# Shaping a nanobody against RsmD

The target is RsmD, a bacterial methyltransferase that modifies guanine 966 of 16S ribosomal RNA.

Target sequence: MRIISGKYKGRKLTFTTNKQFRPTQDRIKESMFNIINSYCDGALVLDAFAGSGSLGLEALSRGAKHVVFIDKCVDYIKENISWIEEKEAVSFLKTSAISYLKKTDLKFDLIFLDPPWEQPDLFDLTLKAIFDFDILNSNGVIVCEHKKKMIEFDTYNCIKQVTYGQKMISLIKGNQ

Starting nanobody: EVQLVESGGGLVQAGGSLRLSCVASGITSRRTLQAWYRQPPGNERDWVATIDSGFAAYADSVKGRFTVSRDNAKNTLYLQMNSLEPEDTATYYCWDIIRRIWGQGTLVTVSS

The predicted pose of the binder on its target:
Amino acid sequence: MRIISGKYKGRKLTFTTNKQFRPTQDRIKESMFNIINSYCDGALVLDAFAGSGSLGLEALSRGAKHVVFIDKCVDYIKENISWIEEKEAVSFLKTSAISYLKKTDLKFDLIFLDPPWEQPDLFDLTLKAIFDFDILNSNGVIVCEHKKKMIEFDTYNCIKQVTYGQKMISLIKGNQ
Amino acid sequence: EVQLVESGGGLVQAGGSLRLSCVASGITSRRTLQAWYRQPPGNERDWVATIDSGFAAYADSVKGRFTVSRDNAKNTLYLQMNSLEPEDTATYYCWDIIRRIWGQGTLVTVSS
């Protein structure tokens, strides 16, 4: 897994090989970022289940202003940001996404939502929390990476969905 | 015009304590994503601690000894530094992440 485009193009990322946890393939990440490219430049980004930081670091490479990485384990994030030239353009917190969303006074332009598949309810809870606590800027987007059958989107403004085998990418905007 | 002004630095013996302050002037926002950095003599600027809406993260070298906090009413960021060691000698800077503004720094010298 590597950074595909931008300032850090070609940088390799260390990631977990846990069999229950699958990193986004470079082809899928490239397709995702072709869709969301206009949201990256100058963005305040939340990588809510950061893991290796692949999604947040790709956004940073493509011009994001700052990335906040949230994960209960930050060891891979610490390693994967050690080579960032502008170290002040990233921050990380060892906490749960829901705990963070309850307390933060920040609003984000781009939010990555990729919770572990072993906790299917966590996706719905986190997505609800983003709107309950008003975390998304008015023109912002939530980029959801999930299993095909994992989520019902009837109450959300889902503006785009793309399927890659068993995986689906959904883009959600605020209602107003 | 927005400025960040650090204060509270000085000379202290090893094992001692200091509290640094960073006051933001010209800012009316309640933004809470701020950090402390330090630059040891002859070295690069290193991350020390970040505060985000009451959540704190620390560099491994200061964890358990330093505490970052913020008084939103005073628009002031604090760094409480306990059990100081000679390796903590540096110029300490506050950083406003959202506005991308550095303070001018405050020197901390820890004597053995």

The site spans strand residues such as the target's His66, Phe92 and Leu93, a helix carrying Tyr100 and Lys103, and the loop from Thr104 to Lys107. Numbering is sequential along each chain, with no antibody scheme applied.

All structures and outcomes here are computed, with each effect drawn from comparing modelled interfaces rather than from measurement. Each variant is built on, and compared with, the best design so far, called the baseline.

## 1. R100K

The binder's Arg100, in CDR3, packs on the target's Lys65, hydrogen-bonds to its backbone and forms a salt bridge with Glu86. Can lysine do the same work?

Result: The variant scores below the baseline. Lys100 still rests on Lys65, but the hydrogen bond and salt bridge are gone. Charge alone seems insufficient without arginine's longer reach and multiple hydrogen-bond donors.

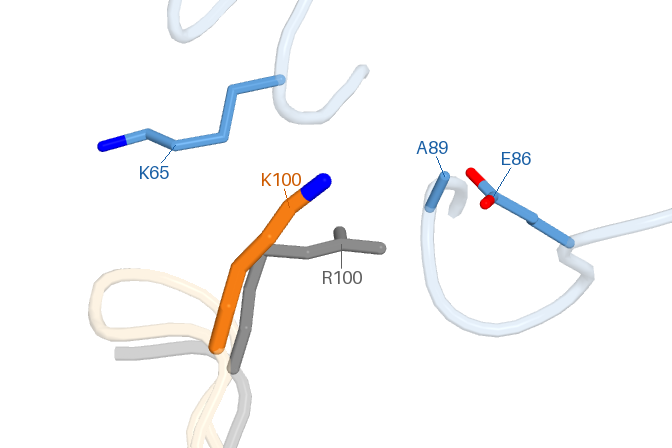
R100K near the target's Lys65 and Glu86, with the old side chain gray, the new one orange and target residues blue. Each close-up shows one of several predicted models, with close polar atoms joined by dashes; a bond that most other predictions lack is treated as absent in the text.

## 2. G54E and I98L

The binder's Gly54, in CDR2, has no steady contact. Its Ile98, in CDR3, packs on the target's Leu44 and Leu106 and makes a backbone hydrogen bond to Lys65. What happens when both change?

Result: The variant outperforms the baseline in silico, and both substitutions are carried forward. Glu54 lies against the target's Lys103, while Leu98 only grazes its partners. The binder also gains packing on Asp105 and Phe92, though its Ser53 loses hydrogen bonds to Asp105. An acid beside a lysine is plausibly helpful, but neither substitution is tested alone.

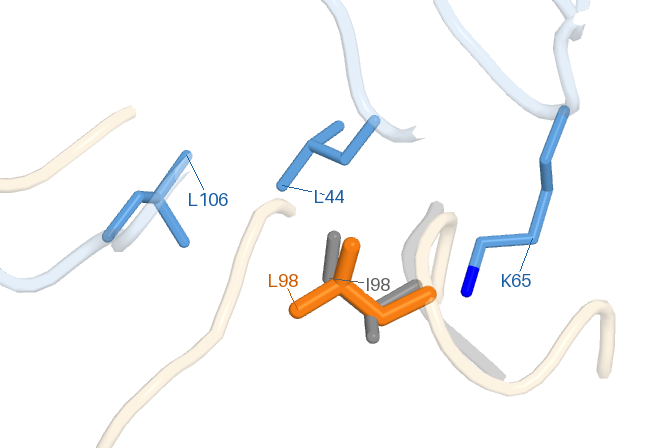
I98L with the target's Leu44, Lys65 and Leu106.

## 3. R31K

In CDR1, the binder's Arg31 packs on the target's Asp105 and Lys107 and hydrogen-bonds to the Asp105 backbone, despite sharing Lys107's charge. How does lysine compare here?

Result: The two score about level, so Arg31 stays. Lys31 merely brushes Asp105. Arginine's extra contacts may be worth little, or may be offset by repulsion from Lys107.

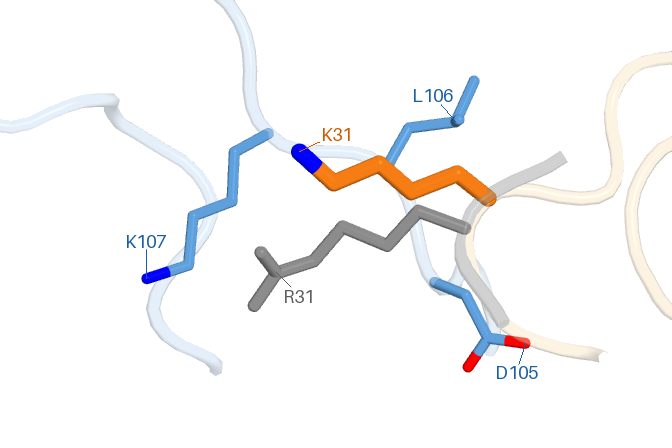
R31K beside the target's Asp105, Leu106 and Lys107.

## 4. F55V

The binder's Phe55, in CDR2, lies across the target's Leu93, Thr95, Ser99, Tyr100 and Lys103. Will a smaller hydrophobic residue serve?

Result: By the model, this variant is less likely to bind. Val55 reaches only Leu93 and Lys103, and the binder's Ala57 slips off Phe92. The patch probably needs the broad surface a ring provides.

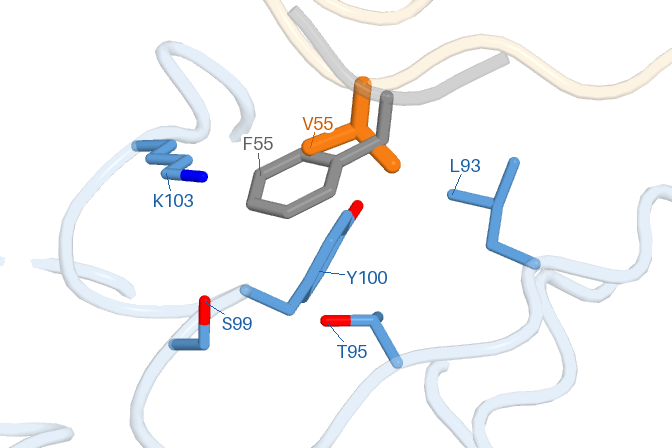
F55V among the target's Leu93, Thr95, Ser99, Tyr100 and Lys103.

## 5. D52G

Also in CDR2, the binder's Asp52 hydrogen-bonds to the target's Tyr100 and Thr104 and packs on Tyr100. What follows from removing its side chain?

Result: The variant scores far below the baseline, and the model cannot place it reliably on the target. Glycine may leave a gap and loosen the loop, though no contacts are available to confirm this.

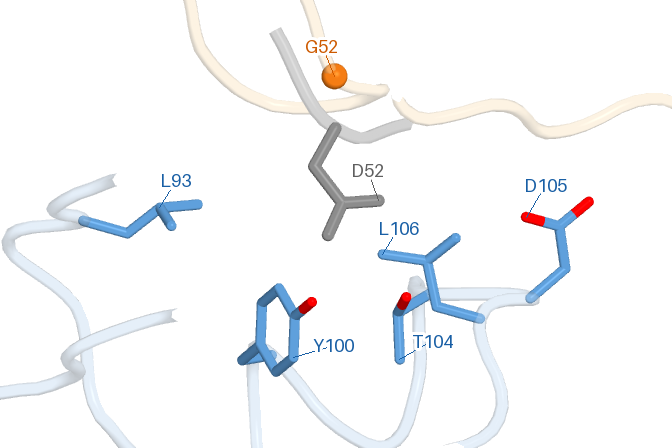
D52G near the target's Tyr100, Thr104 and Leu106.

## 6. R31L and F55P

The binder's Arg31 meets the target's Asp105 and Lys107, while its Phe55 covers the patch around Leu93 and Tyr100. How do leucine and proline fare in their places?

Result: The pair underperforms heavily in silico, with no trustworthy binding mode. Proline removes the ring and constrains the backbone, while leucine removes a charge near Asp105. Either change, or both, could be responsible.

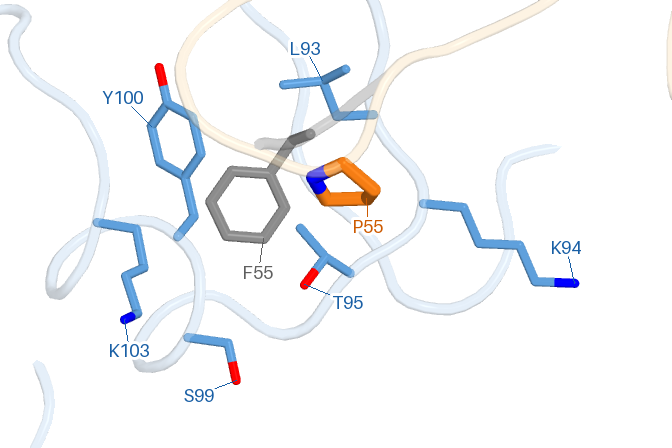
F55P, overlaid on the earlier design's pose, near the target's Leu93, Tyr100 and Lys103.

## 7. R31Y

This time the binder's Arg31 changes alone. Does an aromatic ring suit its place beside the target's Asp105 and Lys107?

Result: The model finds this variant much less likely to bind and settles on no clear pose. Since lysine is tolerated, the position may need a flexible, positive side chain, and tyrosine is neither.

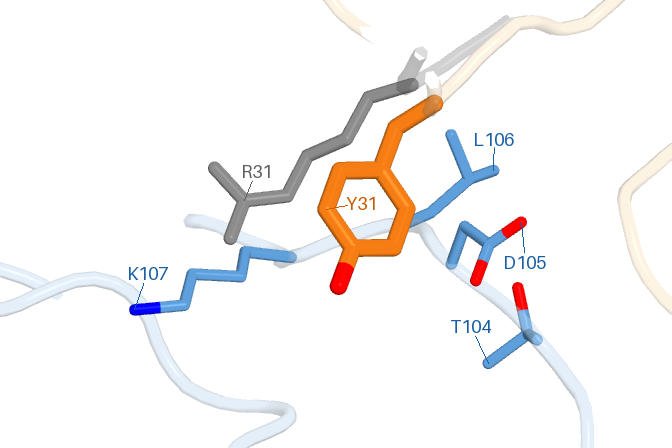
R31Y, overlaid on the earlier design's pose, beside the target's Asp105 and Lys107.

## 8. A57S

The binder's Ala57, in CDR2, rests against the target's Phe92. What difference does a hydroxyl make?

Result: The variant scores above the baseline and replaces it. Ser57 keeps the packing and adds a hydrogen bond to the Phe92 backbone. Serine is probably small enough to fit where alanine does while satisfying an exposed polar group on the strand.

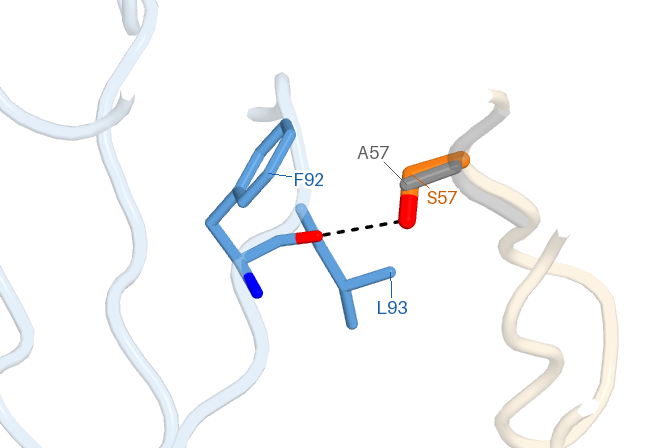
A57S against the target's Phe92 and Leu93.

## 9. D52R and S57W

The binder's Asp52 bonds to the target's Tyr100 and Thr104 and packs on Tyr100 and Leu106, while its Ser57 bonds to the Phe92 backbone. What do two larger side chains bring?

Result: In silico, the variant underperforms by a wide margin and yields no dependable pose. Crowding is a reasonable guess, as is the reversed charge at 52, but the two substitutions cannot be separated.

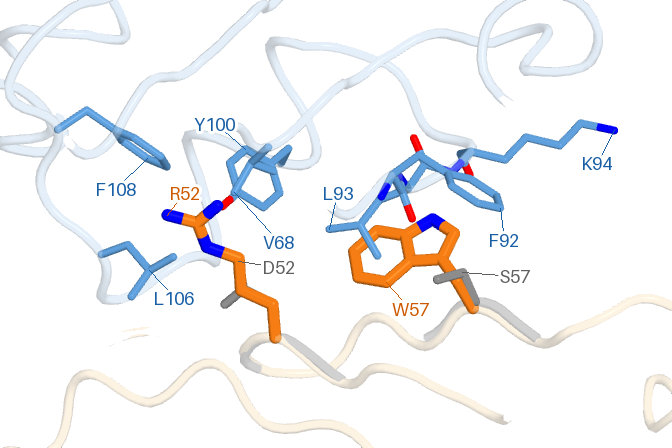
D52R and S57W, overlaid on the earlier design's pose, near the target's Phe92, Tyr100 and Leu106.

## 10. D52V

Valine is close to aspartate in size but nonpolar. Can it stand in for the binder's Asp52, which bonds to the target's Tyr100 and Thr104?

Result: By the model, the variant is about as likely to bind as the baseline, which is retained. The pose shifts, and Val52 packs on the target's Ser91. The binder's Arg30 takes over from Arg31 at Asp105 and Lys107. Aspartate's hydrogen bonds thus appear replaceable when a different arrangement compensates.

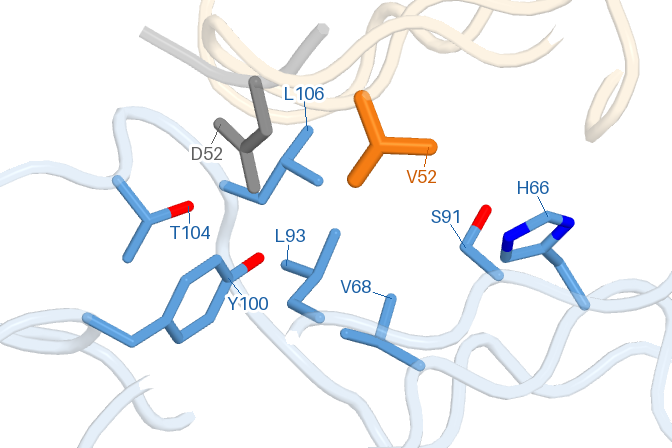
D52V among the target's Ser91, Tyr100, Thr104 and Leu106.

## 11. S53I and L98A

In the current baseline, the binder's Ser53 hydrogen-bonds to the backbone of the target's Lys103. Its Leu98 packs on Leu44 and Leu106 and makes a backbone bond to Lys65. What if the first grows and the second shrinks?

Result: The score falls far below the baseline's. Ile53 packs on Lys103 and Asp105 without the hydrogen bond, and Ala98 keeps only its backbone bond. The binder's Arg100 also loses its salt bridge to Glu86. Any of these losses could contribute.

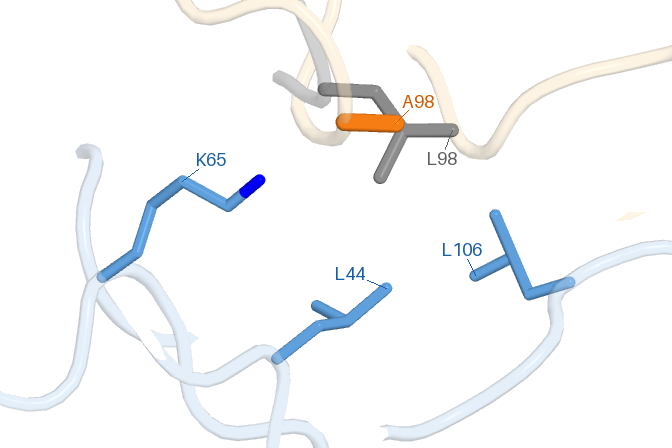
L98A with the target's Leu44, Lys65 and Leu106.

## 12. R30Q and R100N

The binder's Arg30, in CDR1, only skims the target's Asp105, whereas its Arg100 engages Lys65 and Glu86. Can neutral amides replace both?

Result: This variant is far less likely to bind, by the model. Gln30 remains marginal, Asn100 has no lasting contact, and the binder's Ser57 loses hold of Phe92. Given R100K, position 100 is the likelier cause, although this pair does not isolate it.

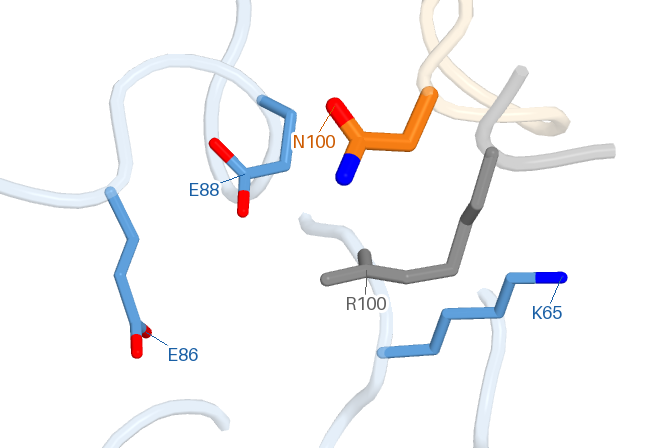
R100N near the target's Lys65, Glu86 and Glu88.

## 13. L33F and S53N

The binder's Leu33, in CDR1, touches the target's Leu106, and its Ser53 bonds to the Lys103 backbone. How does the interface respond when both grow?

Result: The variant outperforms the baseline in silico, and both substitutions are kept. Phe33 reaches the target's Val68 and Ser91 as well as Leu106, while Asn53 preserves the hydrogen bond. Fuller packing by the ring is a plausible explanation, but the credit belongs to the pair.

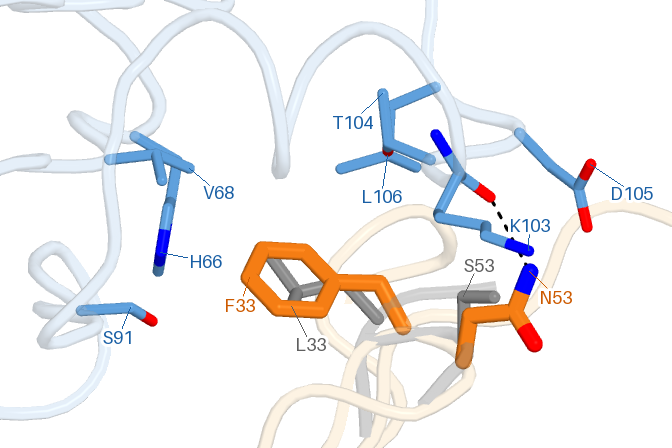
L33F and S53N with the target's Val68, Ser91, Lys103 and Leu106.

## 14. A56M and I97Y

The binder's Ala56, in CDR2, scarcely reaches the target's Leu93, and its Ile97, in CDR3, packs on His66. What does extra bulk do at these positions?

Result: The variant scores below the baseline. Met56 finds no steady partner, Tyr97 still packs only on His66, and the binder's Ser57 stops packing on Phe92. The added bulk seems to buy nothing and may disturb neighboring contacts.

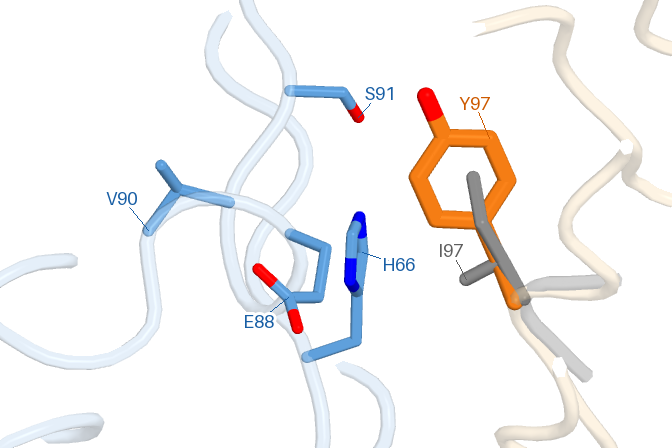
I97Y beside the target's His66, Glu88 and Ser91.

## 15. R30M and R31Q

The binder's Arg30 grazes the target's Asp105, and its Arg31 packs on that residue close to Lys107. What is the effect of neutralizing both?

Result: The variant underperforms in silico. Met30 makes no steady contact, Gln31 only brushes Asp105 and Leu106, and the binder's Ser57 loses its packing on Phe92. The binder's Asp52 now sits near the like-charged Asp105. Losing positive charge here may cost more than easing the repulsion from Lys107 returns.

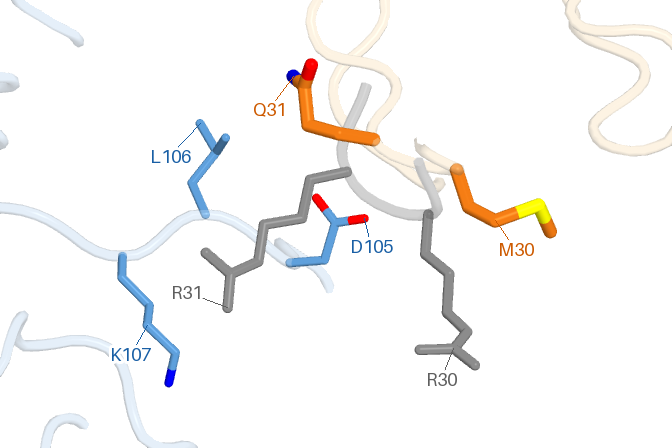
R30M and R31Q near the target's Asp105, Leu106 and Lys107.

## 16. R31V and D52S

The binder's Arg31 lies on the target's Asp105, and its Asp52 bonds to Tyr100 and Thr104. Will smaller, uncharged residues suit these positions?

Result: The variant scores far below the baseline, with no reliable pose to inspect. Valine removes the charge at 31, and serine may fill too little space at 52. Both ideas fit the earlier variants, but neither is isolated here.

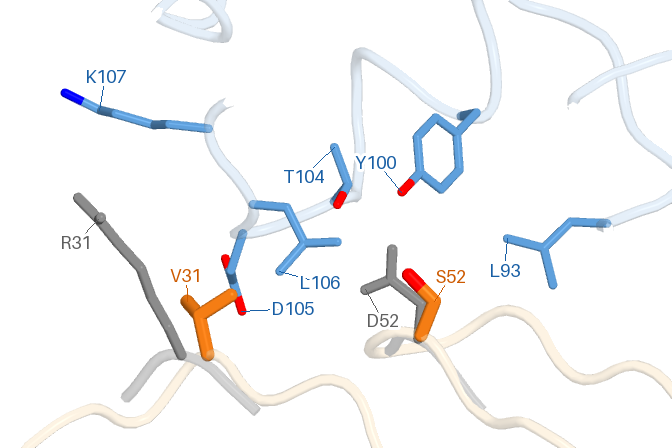
R31V and D52S, overlaid on the earlier design's pose, near the target's Tyr100, Thr104, Asp105 and Lys107.

## The best design

Variant 13 is the best overall, carrying L33F, S53N, G54E, A57S and I98L. It scores far above the starting nanobody, and the model is confident in its interface.

Final sequence: EVQLVESGGGLVQAGGSLRLSCVASGITSRRTFQAWYRQPPGNERDWVATIDNEFASYADSVKGRFTVSRDNAKNTLYLQMNSLEPEDTATYYCWDILRRIWGQGTLVTVSS

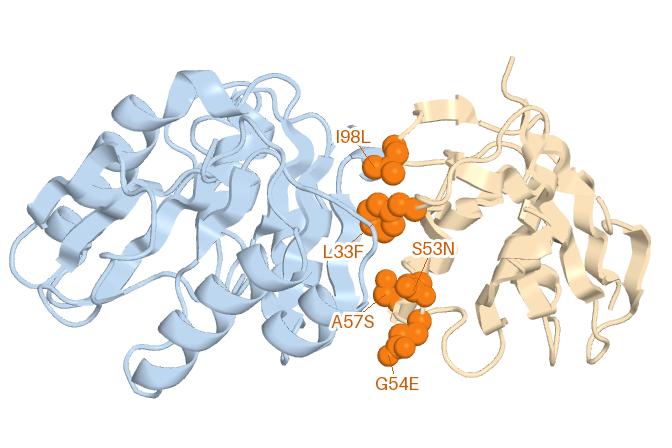
The final complex, with the target pale blue, the binder pale orange and side chains that differ from the start as orange spheres.

## What RsmD wants from a binder

The predictions favor a closely fitted CDR2. Binder position 55 needs a broad ring over the target's Leu93 and Tyr100, and 57 a small hydroxyl for the Phe92 backbone. At 52, aspartate bonds to Tyr100 and Thr104, though valine does about as well in a shifted pose. A hydrogen-bonding residue at 53 and glutamate at 54, both facing Lys103, are supported only as parts of paired substitutions.

The same caveat applies to the binder's Phe33 and Leu98, which pack on the target's Leu106. The model favors arginine or lysine at binder position 31, near Asp105, and specifically arginine at 100, for Lys65 and Glu86. Framework contacts persist but go untested: the binder's Tyr37 and Trp102 on Glu88, Trp47 on Phe92, and Asp60 with Lys78.

The predictions argue against shrinking 55, putting glycine at 52, placing tyrosine at 31 or replacing Arg100. Less directly, they discourage other uncharged residues at 31, alanine at 98 and bulky side chains at 52, 56, 57 or 97.